Student: A lone cysteine sits amid hydrophobic side chains at this site on the target, Retrovirus-related Pol polyprotein from transposon TNT 1-94, from Solanum, perhaps just one domain of it.

Target sequence: MTEGTLVKTHLDEFNSIIMDLKNIDIKIESEDQAIIMLCFLPLSYDTFVDTFLYGKDSISLDDVSNALKSKALKSFLNSKTGKNTTYEL

Starting minibinder: EEEVIEEAIELAKKLLEATDPEEVKEIAKKMIKNVKDLLKLRSRAISSGGSGSSLSILAASIIKFLPNLAPGFYDGKPAKENPAARKIFDKLLS

In silico complex, binder last:
């Protein structure tokens, strides 16, 4: 099983949980969303997760998402998991 | 380390009993912050040459637990009256 496939499954699960929490009107700040996203990353991403947990006083979903795109997920995220189904590139 | 895990269980217990929408939201936010602490424990375990897999599973279970507790939220009923929420809570303890 490829690392990209595991990340896609993780991102799908993340989006589902965020939608569920919004449906019950729980305010989720950017830091909270970032924590949830980091929680579901594969164990092979432990160094990536460390960078956010120990390297900053606060973290944001945008920071985590951008770093994931830079690392290994660009084609995977663009093709499968986004709400952007019409255009690429 | 054991304190972070025990706090997670106590927060989940409180969430099962809660009937006030604001209390439920506050407990849920505390559980998310507790997951941050669990991820830090996982990172320290891996850095020491150990495995972080059990801490990862616990953190993910806590996050999945939150939405399943909320059905009574809209009806004003505690989540303990929801069999699905109770089942997920039992899995957290295992």
């Amino acid at each position: 099983m490829t690392e990209g496939t595991l990340v896609k499954t993780h991102l799908d699960e993340f989006n589902s949980i965020i939608m569920d929490l919004k449906n019950i009107d729980i305010k989720i700040e950017s830091e909270d969303q970032a924590i949830i996203m980091l929680c579901f990353l594969p164990l092979s991403y432990d160094t990536f997760v460390d960078t956010f947990l120990y390297g900053k006083d606060s973290i944001s979903l945008d920071d985590v998402s951008n770093a994931l795109k830079s690392k290994a997920l660009k084609s995977f995220l663009n093709s499968k998991t986004g709400k952007n189904t019409t255009y690429e590139l | 380390e054991e304190e972070v895990i025990e706090e997670a269980i106590e927060l989940a217990k409180k969430l099962l009993e809660a009937t006030d929408p604001e209390e439920v939201k506050e407990i849920a936010k505390k559980m998310i912050k507790n997951v941050k602490d669990l991820l830090k424990l996982r990172s320290r375990a891996i850095s020491s040459g150990g495995s972080g897999s059990s801490l990862s599973i616990l953190a993910a279970s806590i996050i999945k637990f939150l939405p399943n507790l909320a059905p009574g939220f809209y009806d004003g009923k505690p989540a303990k009256e929801n069999p699905a929420a109770r089942k997920i809570f039992d899995k957290l303890l295992s």

How do they meet?

Tutor: The binder's second and third helices cover that cysteine, target Cys39, and nearby Ile35, Ile36 and Phe40, with acidic target residues around the edge. All structures and binding effects here are computed, and none is measured at the bench. Each variant makes substitutions in the incumbent, the best binder so far.

Student: What about arginine in place of Ser53 and lysine in place of Pro71?

Tutor: Predicted binding is essentially unchanged. Arg53 only grazes target Leu43, as serine does, and Lys71 merely brushes target Ile24. The starting design stays.

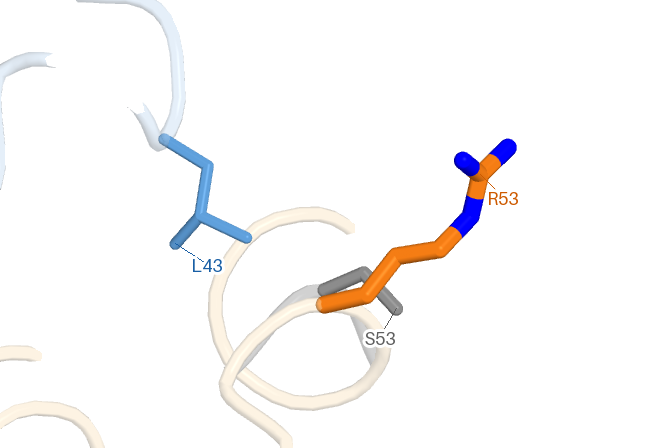
Arginine in place of Ser53 near target Leu43, with the old side chain gray, the new one orange and target residues blue. Each close-up shows one of several predicted models, with close polar atoms joined by dashes; the description keeps to bonds found in a majority of the models.

Student: And glutamate in place of Lys33, threonine in place of Ser43, lysine in place of Ala59 and isoleucine in place of Lys64?

Tutor: They are predicted to diminish binding sharply, leaving no reliable pose. Isoleucine cannot keep Lys64's salt bridge to target Glu13, and Glu33 may repel target Asp32, but neither cause is isolated.

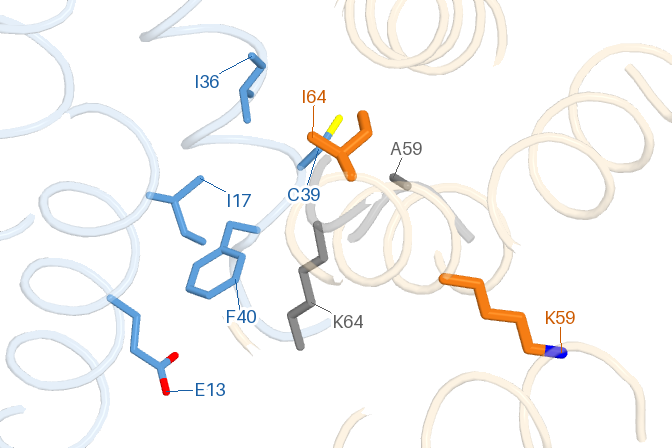
Isoleucine in place of Lys64 and lysine in place of Ala59, with target Glu13, Cys39 and Phe40.

Student: Serine in place of Gly50, glycine in place of Ser53 and leucine in place of Pro67?

Tutor: These too are expected to diminish binding greatly, with no trustworthy complex. Only Pro67 has firm contacts to lose, with target Asp20 and Leu21, though exchanging glycines could also disturb the backbone.

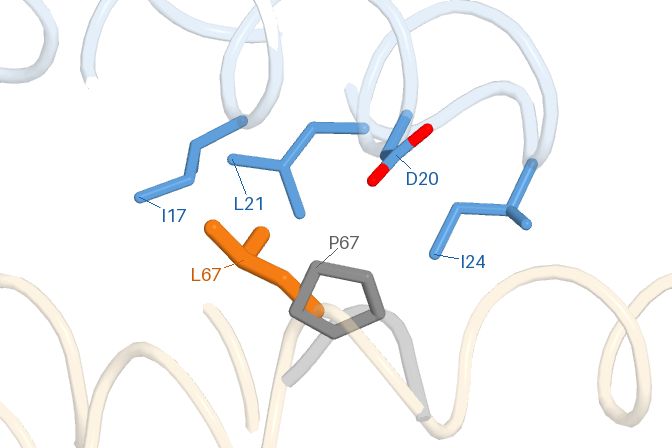
Leucine in place of Pro67, overlaid on the earlier pose near target Asp20 and Leu21.

Student: How about alanine in place of Val24, arginine in place of Ser53, glutamine in place of Ala60 and asparagine in place of Ser61?

Tutor: This variant is predicted to boost binding and becomes the incumbent. Ala60 rests on target Phe40; glutamine keeps that contact, presses against target Cys39 and hydrogen-bonds to its backbone. With the other three hardly engaging the target, Gln60 is the likeliest contributor.

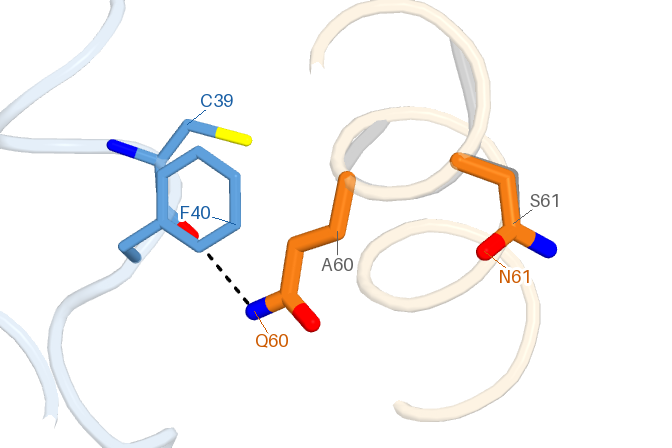
Glutamine in place of Ala60 and asparagine in place of Ser61, with target Cys39 and Phe40.

Student: Tryptophan in place of Lys40, tyrosine in place of Ile46, valine in place of Gln60 and phenylalanine's turn, valine in place of Phe73?

Tutor: The set is predicted to diminish binding. Trp40 gives up target Tyr54 for neighbors including Ile35, and Tyr46 moves from target Asp46 to Asp50. Val60 cannot make the hydrogen bond, while Val73 loses target Ile24 and Ile26. Those losses may outweigh the new packing.

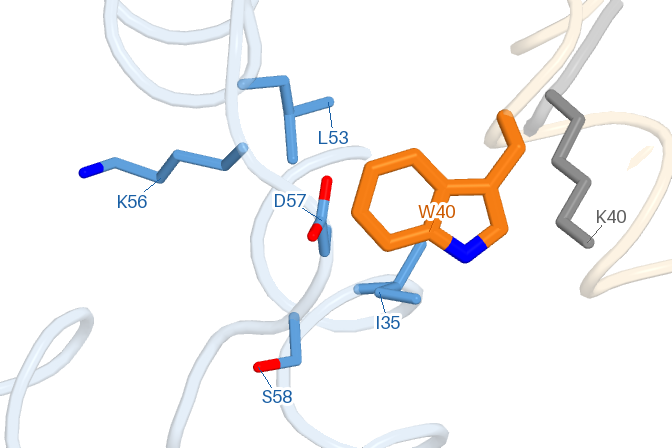
Tryptophan in place of Lys40 near target Ile35 and Leu53, with the old binder overlaid on the new pose.

Student: Glycine in place of Lys33 and arginine in place of Lys64?

Tutor: Modelled binding holds level, so the incumbent stays. Arginine preserves the salt bridge to target Glu13 and the contact with Phe40. Glycine forfeits bridges to target Glu31 and Asp32, suggesting that those are dispensable.

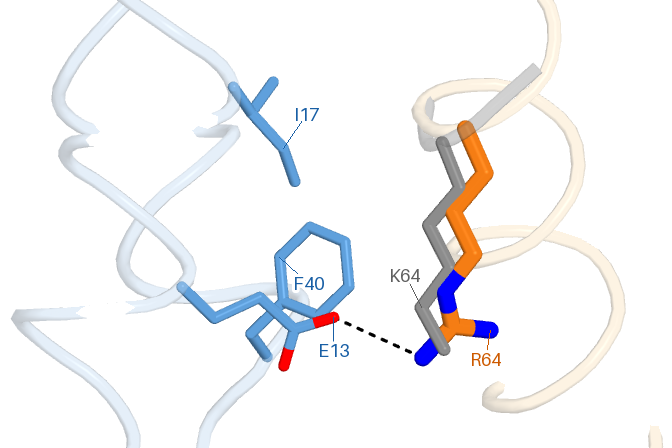
Arginine in place of Lys64, with target Glu13 and Phe40.

Student: What of glutamine in place of Gly52, alanine in place of Ser56 and phenylalanine in place of Gln60?

Tutor: The prediction is greatly diminished binding, without a dependable pose. Gly52 and Ser56 only skim the target. Phenylalanine cannot supply Gln60's hydrogen bond and may be too bulky beside target Cys39.

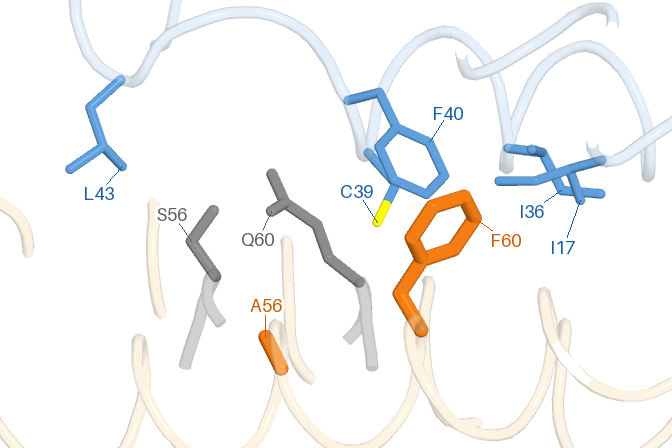
Phenylalanine in place of Gln60 and alanine in place of Ser56, overlaid on the earlier pose near target Cys39 and Phe40.

Student: Aspartate in place of Lys29, threonine in place of Ile32, tryptophan in place of Leu39 and lysine in place of Ile46?

Tutor: Again they are predicted to diminish binding severely, and no convincing complex forms. Leu39 nestles against target Leu38, Cys39 and Leu53, where tryptophan may not fit. Threonine also offers target Ile36 less hydrophobic surface than Ile32 does.

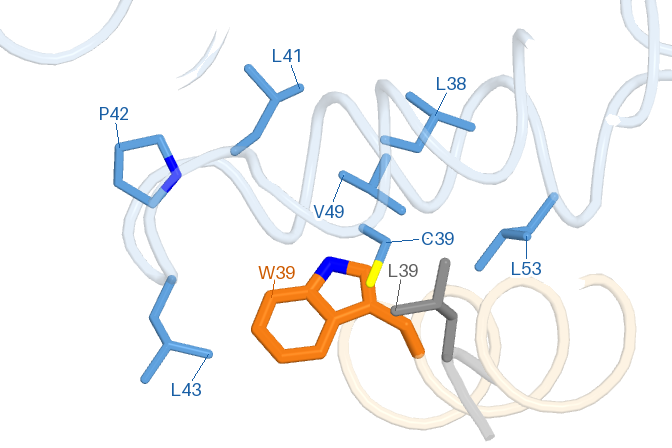
Tryptophan in place of Leu39, overlaid on the earlier pose near target Leu38, Cys39 and Leu53.

Student: Proline in place of Glu2 and valine in place of Ile5?

Tutor: The pair is predicted to boost binding, and both are carried forward. Neither position touches the target, before or after. Binder Lys33 gains a salt bridge to target Glu29 while Lys25 loses a hydrogen bond, but the contacts offer no clear explanation.

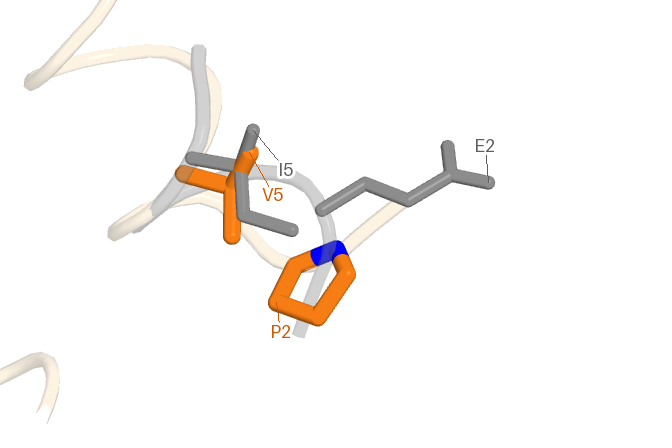
Proline in place of Glu2 and valine in place of Ile5, with no target residue close enough to draw.

Student: Proline in place of Ser43, serine in place of Gly52 and serine in place of Tyr74?

Tutor: Expected binding is diminished. Proline loses Ser43's hydrogen bond to target Asp50 and may strain the helix. Ser74 cannot reach target Ile24, which tyrosine both covers and hydrogen-bonds to, and Ser52 adds only a glancing contact.

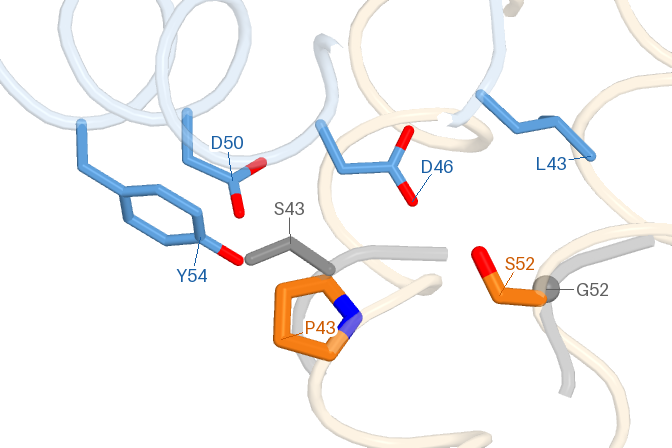
Proline in place of Ser43 and serine in place of Gly52, with target Asp46, Asp50 and Tyr54.

Student: Tryptophan in place of Lys40, tryptophan in place of Gln60 and methionine in place of Ile63?

Tutor: This combination is predicted to diminish binding substantially. The pose shifts, and Trp40 loses lysine's hold on target Leu53 and Tyr54. Trp60 leaves target Cys39 for Glu13 and Ile17, still touching Phe40, while Met63 keeps isoleucine's partners and adds target Ile17. Extra bulk seems a poor trade for the lost hydrogen bonds.

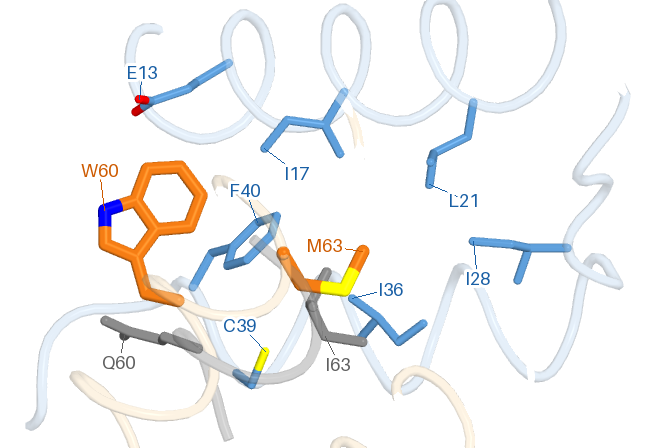
Tryptophan in place of Gln60 and methionine in place of Ile63, with target Ile17, Cys39 and Phe40.

Student: Arginine in place of Gln60 and aspartate in place of Pro67?

Tutor: Binding is predicted to diminish. Arg60 still lies against target Cys39 and Phe40, but without the hydrogen bond. Asp67 loses proline's contacts with target Leu21 and Ile24 and sits near target Asp20, where like charges probably repel.

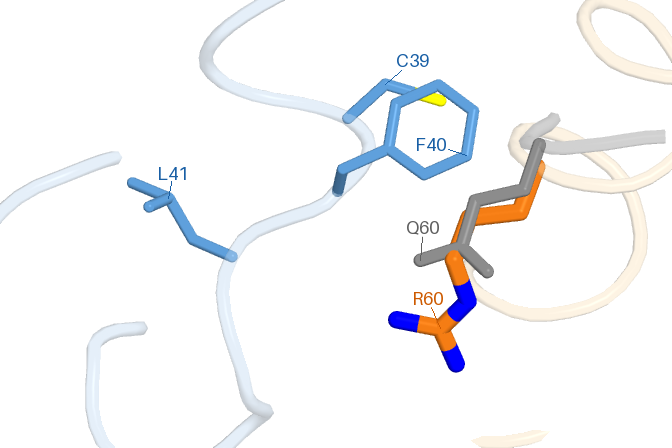
Arginine in place of Gln60, with target Cys39 and Phe40.

Student: Histidine in place of Lys25 and tyrosine in place of Ala59?

Tutor: They are predicted to diminish binding markedly. His25 trades a salt bridge with target Asp25 for a hydrogen bond to the backbone of target Ile24. Tyr59 makes no lasting contact, whereas alanine brushes target Cys39. Such modest changes leave the size of the drop unexplained.

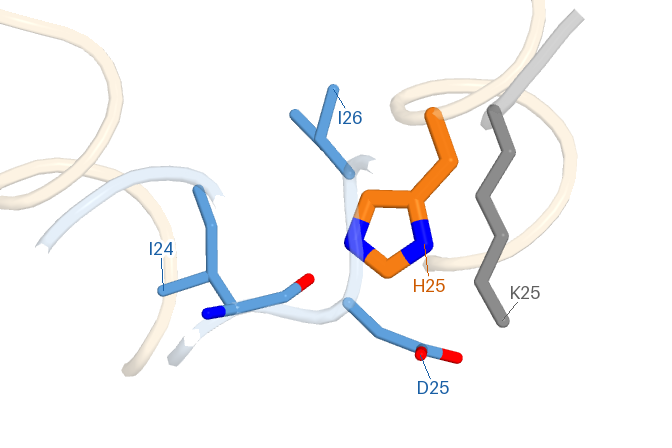
Histidine in place of Lys25, with target Ile24, Asp25 and Ile26.

Student: Tyrosine in place of Lys33, phenylalanine in place of Leu39, lysine in place of Arg53 and asparagine in place of Gln60?

Tutor: Predicted binding diminishes steeply. Tyr33 drops lysine's salt bridges, while Lys53 stays on target Leu43. Phe39 additionally reaches target Ile35 and Val49, but binder Val35 loses its packing, perhaps through crowding. Asn60, shorter than glutamine, no longer reaches target Cys39.

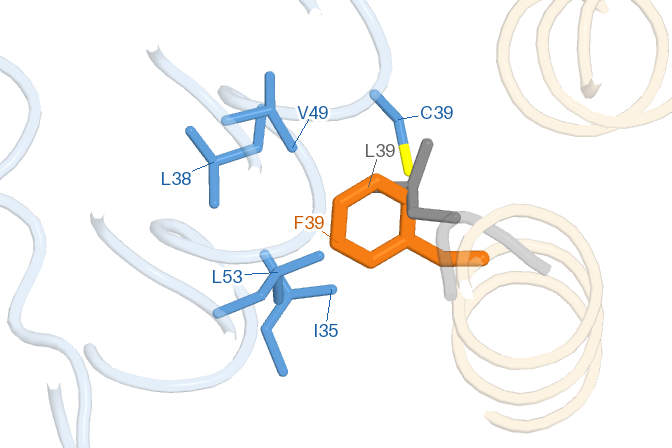
Phenylalanine in place of Leu39, with target Ile35, Cys39, Val49 and Leu53.

Student: Threonine in place of Ile46 and threonine in place of Ile63?

Tutor: Together they are expected to diminish binding. Thr46 largely withdraws from target Asp46. Thr63 still meets target Ile36 and Phe40, but a smaller, polar side chain probably suits that oily surface less well.

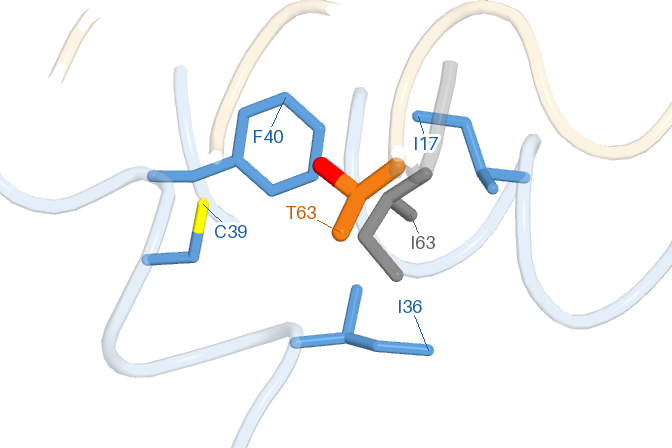
Threonine in place of Ile63, with target Ile36 and Phe40.

Student: Arginine in place of Lys36, aspartate in place of Ser56, alanine in place of Leu66 and alanine in place of Pro67?

Tutor: The variant is predicted to diminish binding greatly, and the binder shifts. Arg36 pairs with target Asp32 instead of Glu31, Ala66 nearly loses target Leu21, and Ala67 moves to target Ile17. Asp56 lands near target Asp46, a likely repulsion.

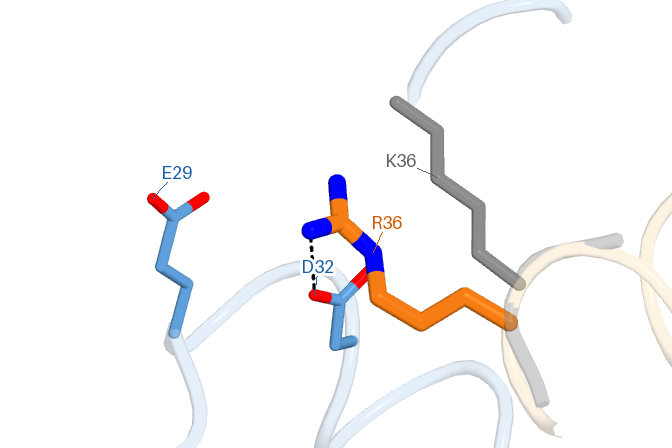
Arginine in place of Lys36 near target Glu29 and Asp32, with the old binder overlaid on the new pose.

Student: Leucine in place of Ile32, glutamate in place of Lys36, isoleucine in place of Leu39 and asparagine in place of Leu66?

Tutor: Computed binding is much diminished, with no credible pose. Glu36 would face target Glu31 with a like charge where lysine forms a salt bridge. Asn66 would bring a polar group to target Leu21, and the other two reshape existing packing.

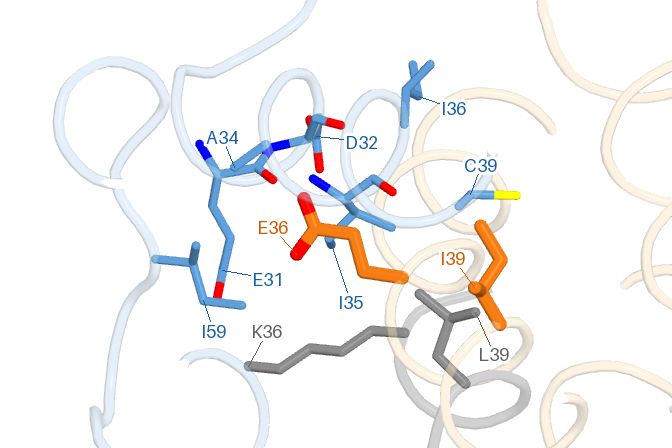
Isoleucine in place of Leu39 and glutamate in place of Lys36, overlaid on the earlier pose near target Glu31, Ile35 and Cys39.

Student: Alanine in place of Pro67, lysine in place of Pro71 and glutamine in place of Asp75?

Tutor: These are predicted to boost binding, giving a new incumbent. Ala67 settles on target Ile17, leaving proline's partners Asp20, Leu21 and Ile24. Lys71 reaches target Asp20, where Pro71 touches nothing, and position 75 stays out of contact. Removing prolines may relax the helix, but the first two substitutions also appear in variants that bring no gain, so context seems to matter.

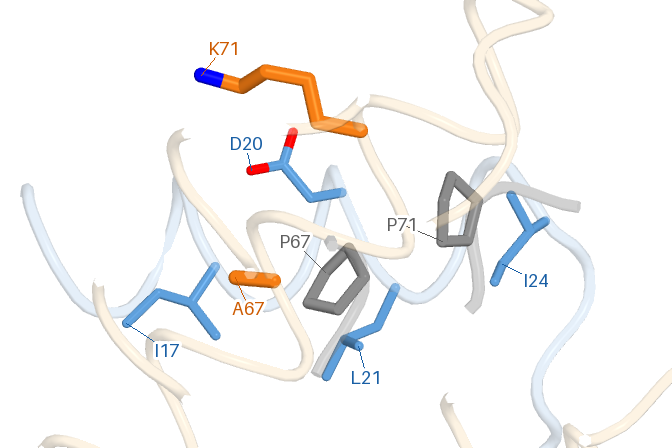
Alanine in place of Pro67 and lysine in place of Pro71, with target Ile17, Asp20, Leu21 and Ile24.

Student: Which design is best overall?

Tutor: That one, predicted to bind far better than the start, with a confidently modelled interface. It carries Pro2, Val5, Ala24, Arg53, Gln60, Asn61, Ala67, Lys71 and Gln75.

Final sequence: EPEVVEEAIELAKKLLEATDPEEAKEIAKKMIKNVKDLLKLRSRAISSGGSGRSLSILAQNIIKFLANLAKGFYQGKPAKENPAARKIFDKLLS

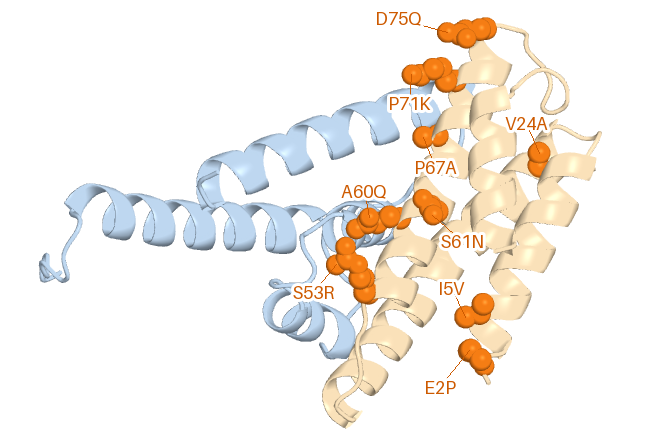
The final complex, with the target pale blue, the binder pale orange and side chains that differ from the start as orange spheres.

Student: So what does this target want?

Tutor: The predictions favor medium-sized hydrophobic side chains at binder positions 32, 35, 39 and 63, covering target Ile35, Ile36, Cys39, Phe40 and Leu53. They favor glutamine at 60, long enough to hydrogen-bond to the backbone of target Cys39.

At the rim, they favor binder Lys36 facing target Glu31, Lys40 along Leu53 and Tyr54, Ser43 bonding to Asp50, and Ile46 against Asp46. Binder position 64 accepts lysine or arginine, while Ala67, Lys71 and Tyr74 line the target helix running from Ile17 to Ile24.

They disfavor aromatic bulk at binder positions 39, 40 and 60, polar replacements for hydrophobic contacts, and acidic side chains facing the target's carboxylates. Since substitutions always come in groups here, each preference remains an inference.